# Side-chain requirements of a minibinder for a DinB family protein

The target is a member of the DinB protein family. Its binding site combines a helical surface, partly hydrophobic and partly lined with histidines, with several flanking loops. No binder described here has been made or assayed; both the structures and the binding effects are predictions.

Target sequence: MPIALYHIFNDMIAQAISEYEETTQQLLRLLSKFTLAQFNQVPFEGSWTAGQLAEHVLKSQSSIGELFGGGARPANRKPDEKREEIKSVFLDFTIKMQSPEFVVPSDGAKDKDTLLQQLEATRGKVTQAAAAYDYTYECIGFELPGSGPYTRIEWLYFIIYHTQRHVHQLRNIYHKLCLV

Starting minibinder, 63 residues: MAKKLKPGVDPEEYRRDERNANIAASAYDGYRKHFPSDSPAARKLQRALTKILEEFERKYYEQ

Predicted starting complex, target first:
């Protein structure tokens, strides 16, 4: 492996991990500002609660995090080739969010302390995986229809941008409920 | 009403299929902001993600 390519990919991976840590810390800090009652309050018609949002992000990060330790193979392409496509899916904030009926979070009140602890544990596991696995490899455990397989670094970008979308949503919830 | 899990579910199959359903839901979450698109590729992706989610519900939960 050429030394120049090795340094480029290591820097990219380190920067992505730093962005993931920062993004997830922003989520955790903002969630911590909600009282338990506010955490479970519907802020306006058609919206998730902060608790439902937290649960959704936890399921996303933990499920994708399982792929990092799973089977993988060398990519036959630039390892971050699909990054901009993934970013565009999540970070166009001009489009109003709507939840399809079958992608609805579970009913009932969410346990704030448990969800925050699980998010923090998931953050630790995702960060540890970057030291243990080659992030230029394609994951073989799951493939999104029509997109082809993603590398570990592309799955990391997926959870970064997905979480950033939901931090934006959570700020709107916070402003509605908590900054009257 | 709360969803009711079918009896006799294999825990390892459930965990794998739930993982894949959660990932599909995350993709659908971002992708749906493009749903007014008439693109055949967008409609095909929407149907494929929907199929994953519907098959997971049908396989594991009582209707």

Initially, helix 1 of the binder lies against the target's helices, the following loop reaches target I95 and Q98, and helix 2 rests on target F102 and P145. Each mutant is made from, and compared with, the best design so far, called the working design.

## Helix 1 and the neighbouring loops

The first mutant is N20S/I23M/G30W. Binder N20 rests on target F142, I23 sits among target S63, I64, L67, F142 and W155, and G30 grazes target V89 and F90. Judged against the working design, the mutant's predicted hold is far looser. No reliable bound arrangement emerges. Disturbed packing at position 23 or crowding by tryptophan could be responsible, but the effects cannot be separated.

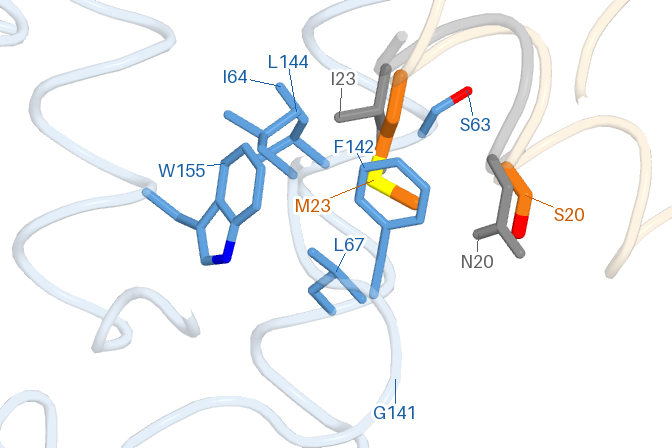
I23M and N20S near target I64, L67, F142 and W155, with old side chains in gray, new ones in orange and target residues in blue. Each close-up shows one of several predicted models, with close polar atoms joined by dashes; the description keeps to bonds found in a majority of the models.

M1H changes the binder's first residue, which only brushes target D107. The prediction is essentially no change in binding. H1 forms a hydrogen bond to D107 through its backbone, which suggests that the side chain matters little, and M1 is retained.

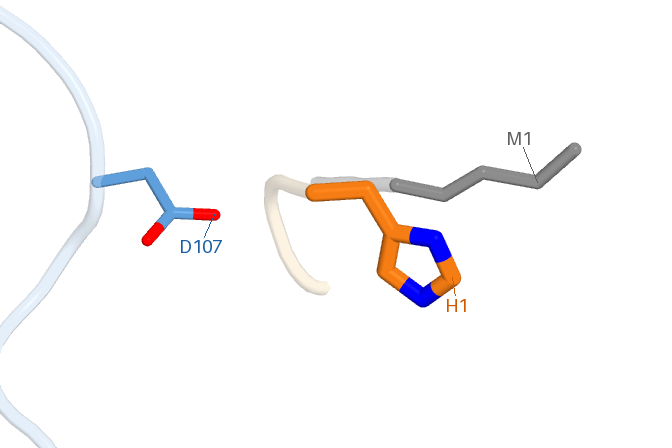
M1H beside target D107.

I23F/S26H/D29N alters the nonpolar contact at I23 along with two polar ones. Binder S26 hydrogen-bonds to target S60 and lies against F158 and H162, while binder D29 hydrogen-bonds to target H56, H162 and H166. Versus the working design, this mutant is expected to be much the weaker binder. It cannot be placed confidently on the target, possibly because two rings overfill the site or because the negative charge at 29 is missed.

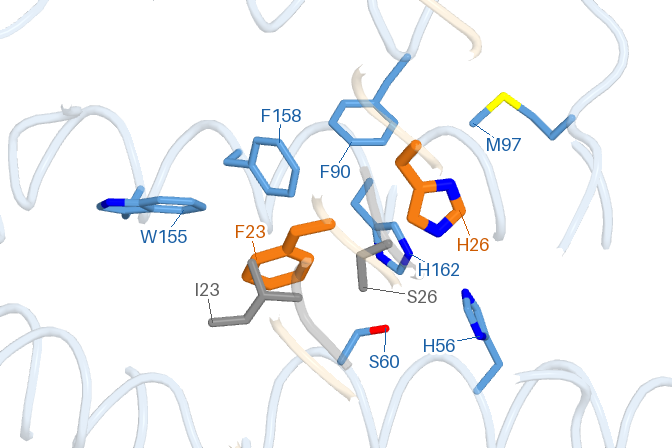
I23F and S26H among target H56, S60, W155, F158 and H162.

In N22E/Y28F, the original asparagine touches target K59 and hydrogen-bonds to S63, and the tyrosine lies on target P100 and F102. On balance, predicted binding is unaffected, and neither mutation is kept. E22 retains only the K59 contact and F28 only the P100 contact, so the lost interactions appear minor or compensated.

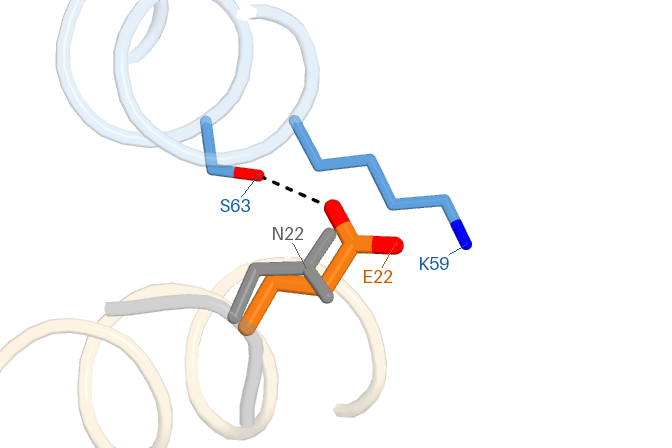
N22E with target K59 and S63.

A27F/K33N/S39D spans helix 1 and the loop after it. Binder A27 touches target L144 and F158, K33 meets target I95 close to the like charge of R165, and S39 has no stable partner. The modelled hold is firmer, and this mutant becomes the working design. F27 adds a contact with target V89, N33 keeps I95 without the repulsion, and D39 still lacks a partner. Fuller hydrophobic packing and charge relief are both plausible causes, although neither is isolated.

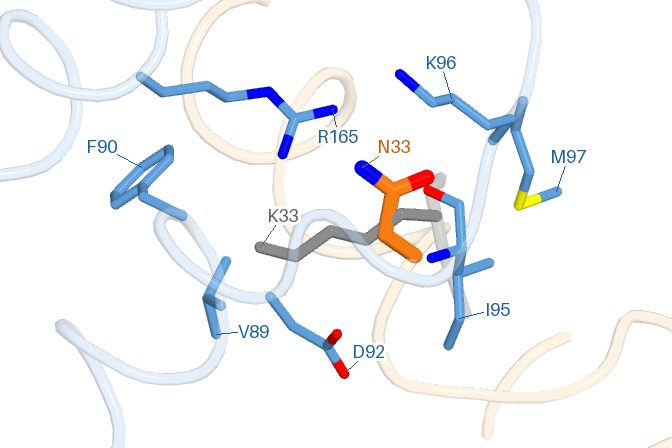
K33N near target I95, K96, M97 and R165.

N20L/S26D/Y28H replaces the residue on target F142, the serine bonded to target S60, and a tyrosine now touching target P100, F102 and V103. The prediction is a far worse binder, with no dependable pose. Burying a carboxylate beside target F158 could be costly, though the other mutations may contribute.

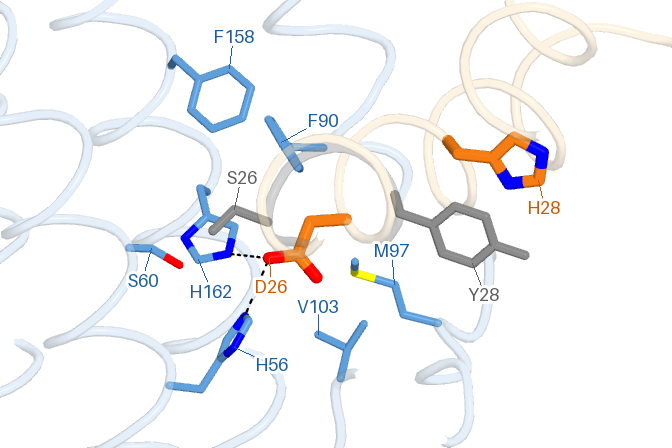
S26D and Y28H with target H56, S60, V103, F158 and H162.

R19K/N20L pairs the same leucine with a change at binder R19, which lies along target S63, E66 and L67 and hydrogen-bonds to the backbone of G141. Versus the working design, it is predicted to bind about equally well and is not adopted. K19 keeps only S63 and E66, and L20 skims target G141 and F142. Binder F27 exchanges target V89 for F142, Y150 and W155, perhaps offsetting the losses. Tolerance of N20L here points to S26D or Y28H as the previous mutant's liability.

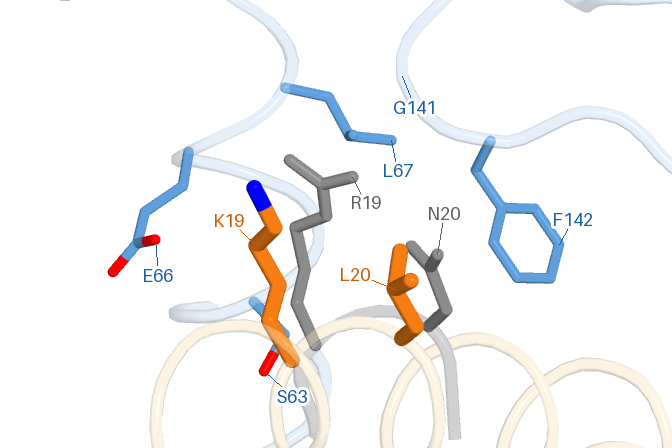
R19K and N20L beside target S63, E66, L67, G141 and F142.

## The central loop and the histidine-lined surface

F27P/D29R/R32Y changes three binder residues around the end of helix 1. F27 contacts target V89, L144 and F158; D29 now forms a salt bridge with target R165 and a hydrogen bond with H166; R32 touches target M97. The net result is much poorer predicted binding, and no credible complex is found. Proline may distort the helix while removing an aromatic contact, and arginine at 29 would probably repel R165.

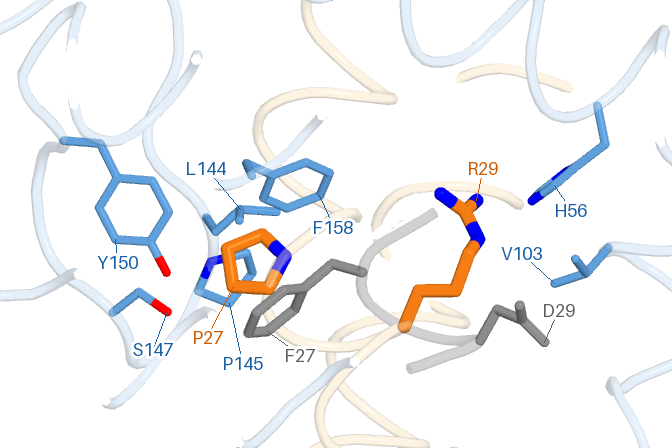
D29R and F27P, laid onto the earlier design's pose, near target H56, V103, L144 and F158.

Y31N replaces a binder loop tyrosine that leans on target V89. Judged against the working design, the computed hold is firmer, and the mutation is carried forward. The binder shifts, bringing N31 against target F44. The backbone of binder S26 gains hydrogen bonds to target H56 and H162, and that of M1 to target D107, while D29 loses its bond to target H166 and L45 leaves target P145. The gain belongs to this one mutation, probably because the smaller residue permits a better overall seating.

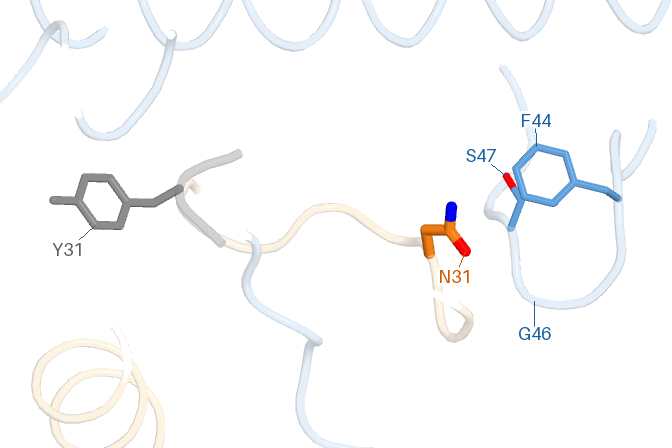
Y31N near target F44, G46 and S47, with the old binder laid onto the new pose.

S26N/I52V slightly enlarges the serine held among target H56, S60, F158 and H162, and shortens a helix 2 residue resting on target P145. The modelled outcome is a far worse binder. Yet N26 hydrogen-bonds to S60 and H162, and V52 still reaches P145, so local contacts explain little. Elsewhere, binder M1 and N22 lose hydrogen bonds to target D107 and S63, and binder R32 leaves target G46, which may mean that extra bulk at 26 unseats the binder.

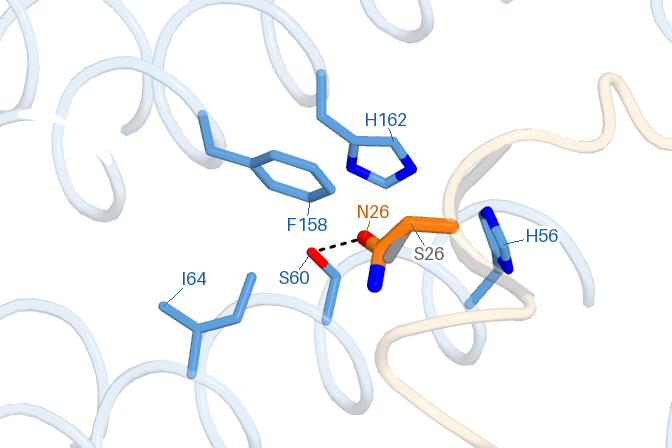
S26N among target H56, S60, I64, F158 and H162.

R15I/D29Y/L53Y involves two salt bridges, from binder R15 to target E66 and from binder D29 to target R165. The D29 backbone also bonds to target M97 and Q169, and binder L53 touches target F102 and V103. Versus the working design, the mutant is expected to bind far more weakly. I15 scarcely reaches E66, Y29 lies on target M97, S99 and P100, and Y53 keeps only F102. Loss of both charge pairs is a likely cause, in keeping with the earlier mutants that lack D29.

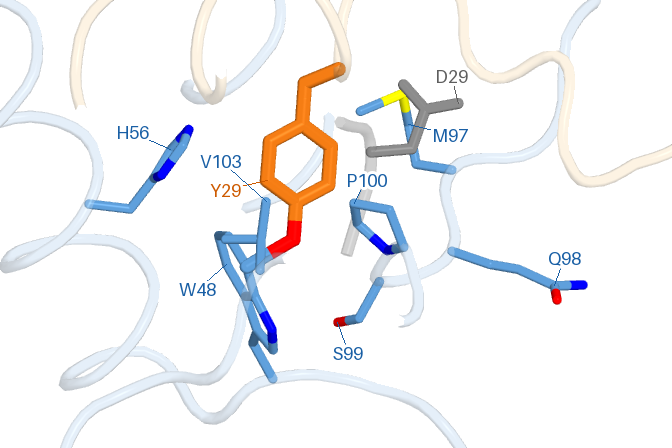
D29Y near target M97, S99 and P100, with the old binder laid onto the new pose.

## The F102 loop and adjoining contacts

K3W places a large aromatic group where the binder's lysine only grazes target F102. Overall, computed binding is about the same, so the working design stands. W3 settles against F102, as do binder F56 and Y61, but binder L53 moves from F102 to target P100 and E54 loses F102. Contacts seem to be redistributed with little net benefit.

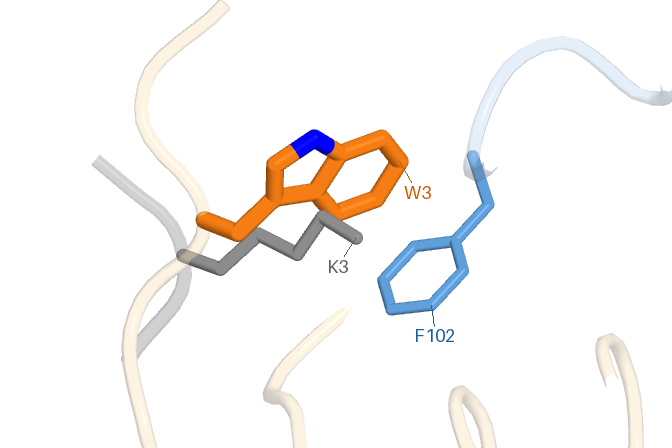
K3W beside target F102.

R19H/S26Y changes the arginine that reaches the target G141 backbone and the serine bonded to target S60. Against the working design, the predicted hold is far looser, and the binder has no well-defined placement. Tyrosine is probably too large, as every bulkier replacement for S26 so far accompanies a steep decline, although R19H may share responsibility.

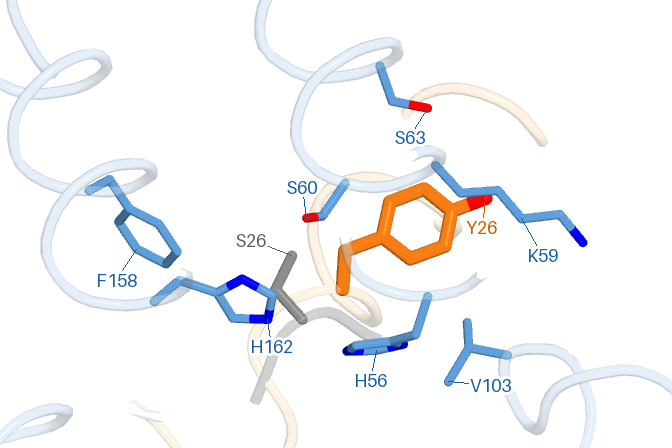
S26Y among target H56, K59, S60, F158 and H162.

K3W/H34D combines the tryptophan near target F102 with a change at binder loop residue H34, which touches target K96 and bonds through its backbone to Q98. The prediction is a better binder, and both mutations enter the working design. W3 again meets F102, D34 forms a salt bridge with K96, and binder N33 gains a hydrogen bond to target E45. Since K3W alone makes little difference, H34D and its new charge pair probably supply the gain, though cooperation with W3 is not excluded.

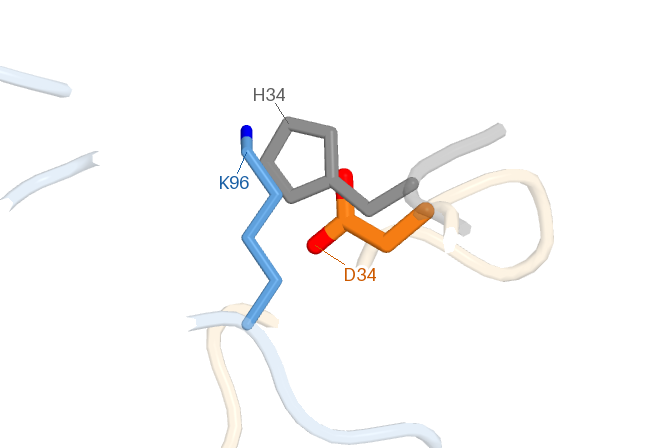
H34D beside target K96.

E57V/Y61L alters two residues near the binder's C terminus, both in contact with target F102. Versus the working design, the mutant is predicted to be about as good a binder and is set aside. V57 keeps its contact, whereas L61 has no persistent partner. Binder F56 leaves F102 and E54 returns to it, again suggesting interchangeable contacts.

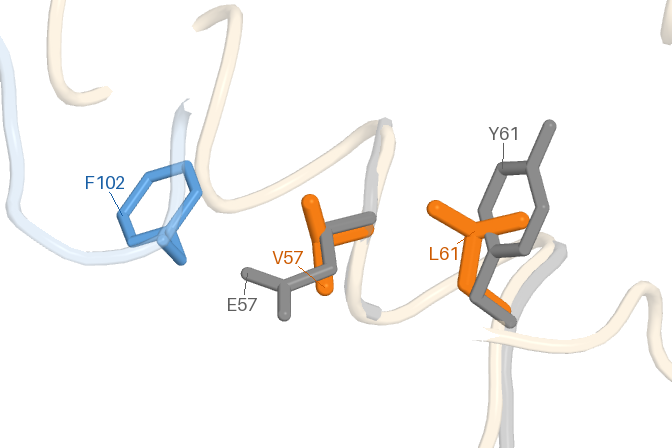
E57V and Y61L around target F102.

## The resulting interface

The best design overall is K3W/A27F/Y31N/K33N/H34D/S39D. It is predicted to bind far better than the starting design, and its interface is modelled with confidence.

Final sequence: MAWKLKPGVDPEEYRRDERNANIAASFYDGNRNDFPSDDPAARKLQRALTKILEEFERKYYEQ

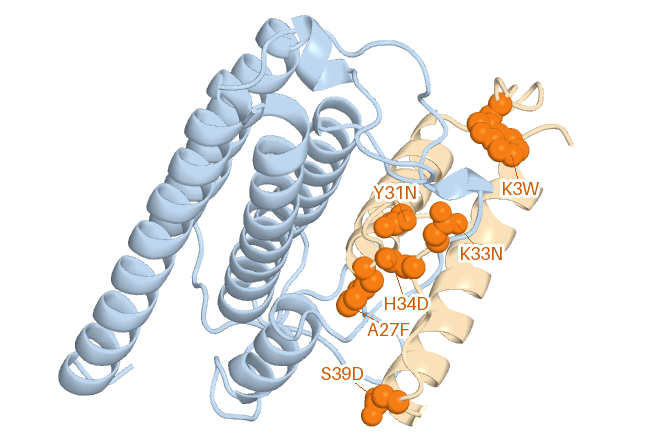
The final complex, with the target in pale blue, the binder in pale orange and side chains that differ from the start as orange spheres.

The predictions favor a binder whose helix 1 supplies a closely fitted core: isoleucine at 23 against target I64, L67, F142 and W155, a small serine at 26 bonded to target S60, and phenylalanine at 27 against target V89, L144 and F158. In the following loop, they favor aspartates at 29 and 34, opposite target R165 and K96, asparagine over tyrosine at 31, and a neutral residue at 33. The evidence is most direct for positions 31 and 34; the others are inferred from combined mutations.

Binder positions 1, 3, 57 and 61 tolerate the substitutions tried and appear to offer little on their own. The changes to avoid, according to the predictions, are enlarging S26 and removing the negative charge at 29, while replacing I23 or putting proline at 27 also warrants caution.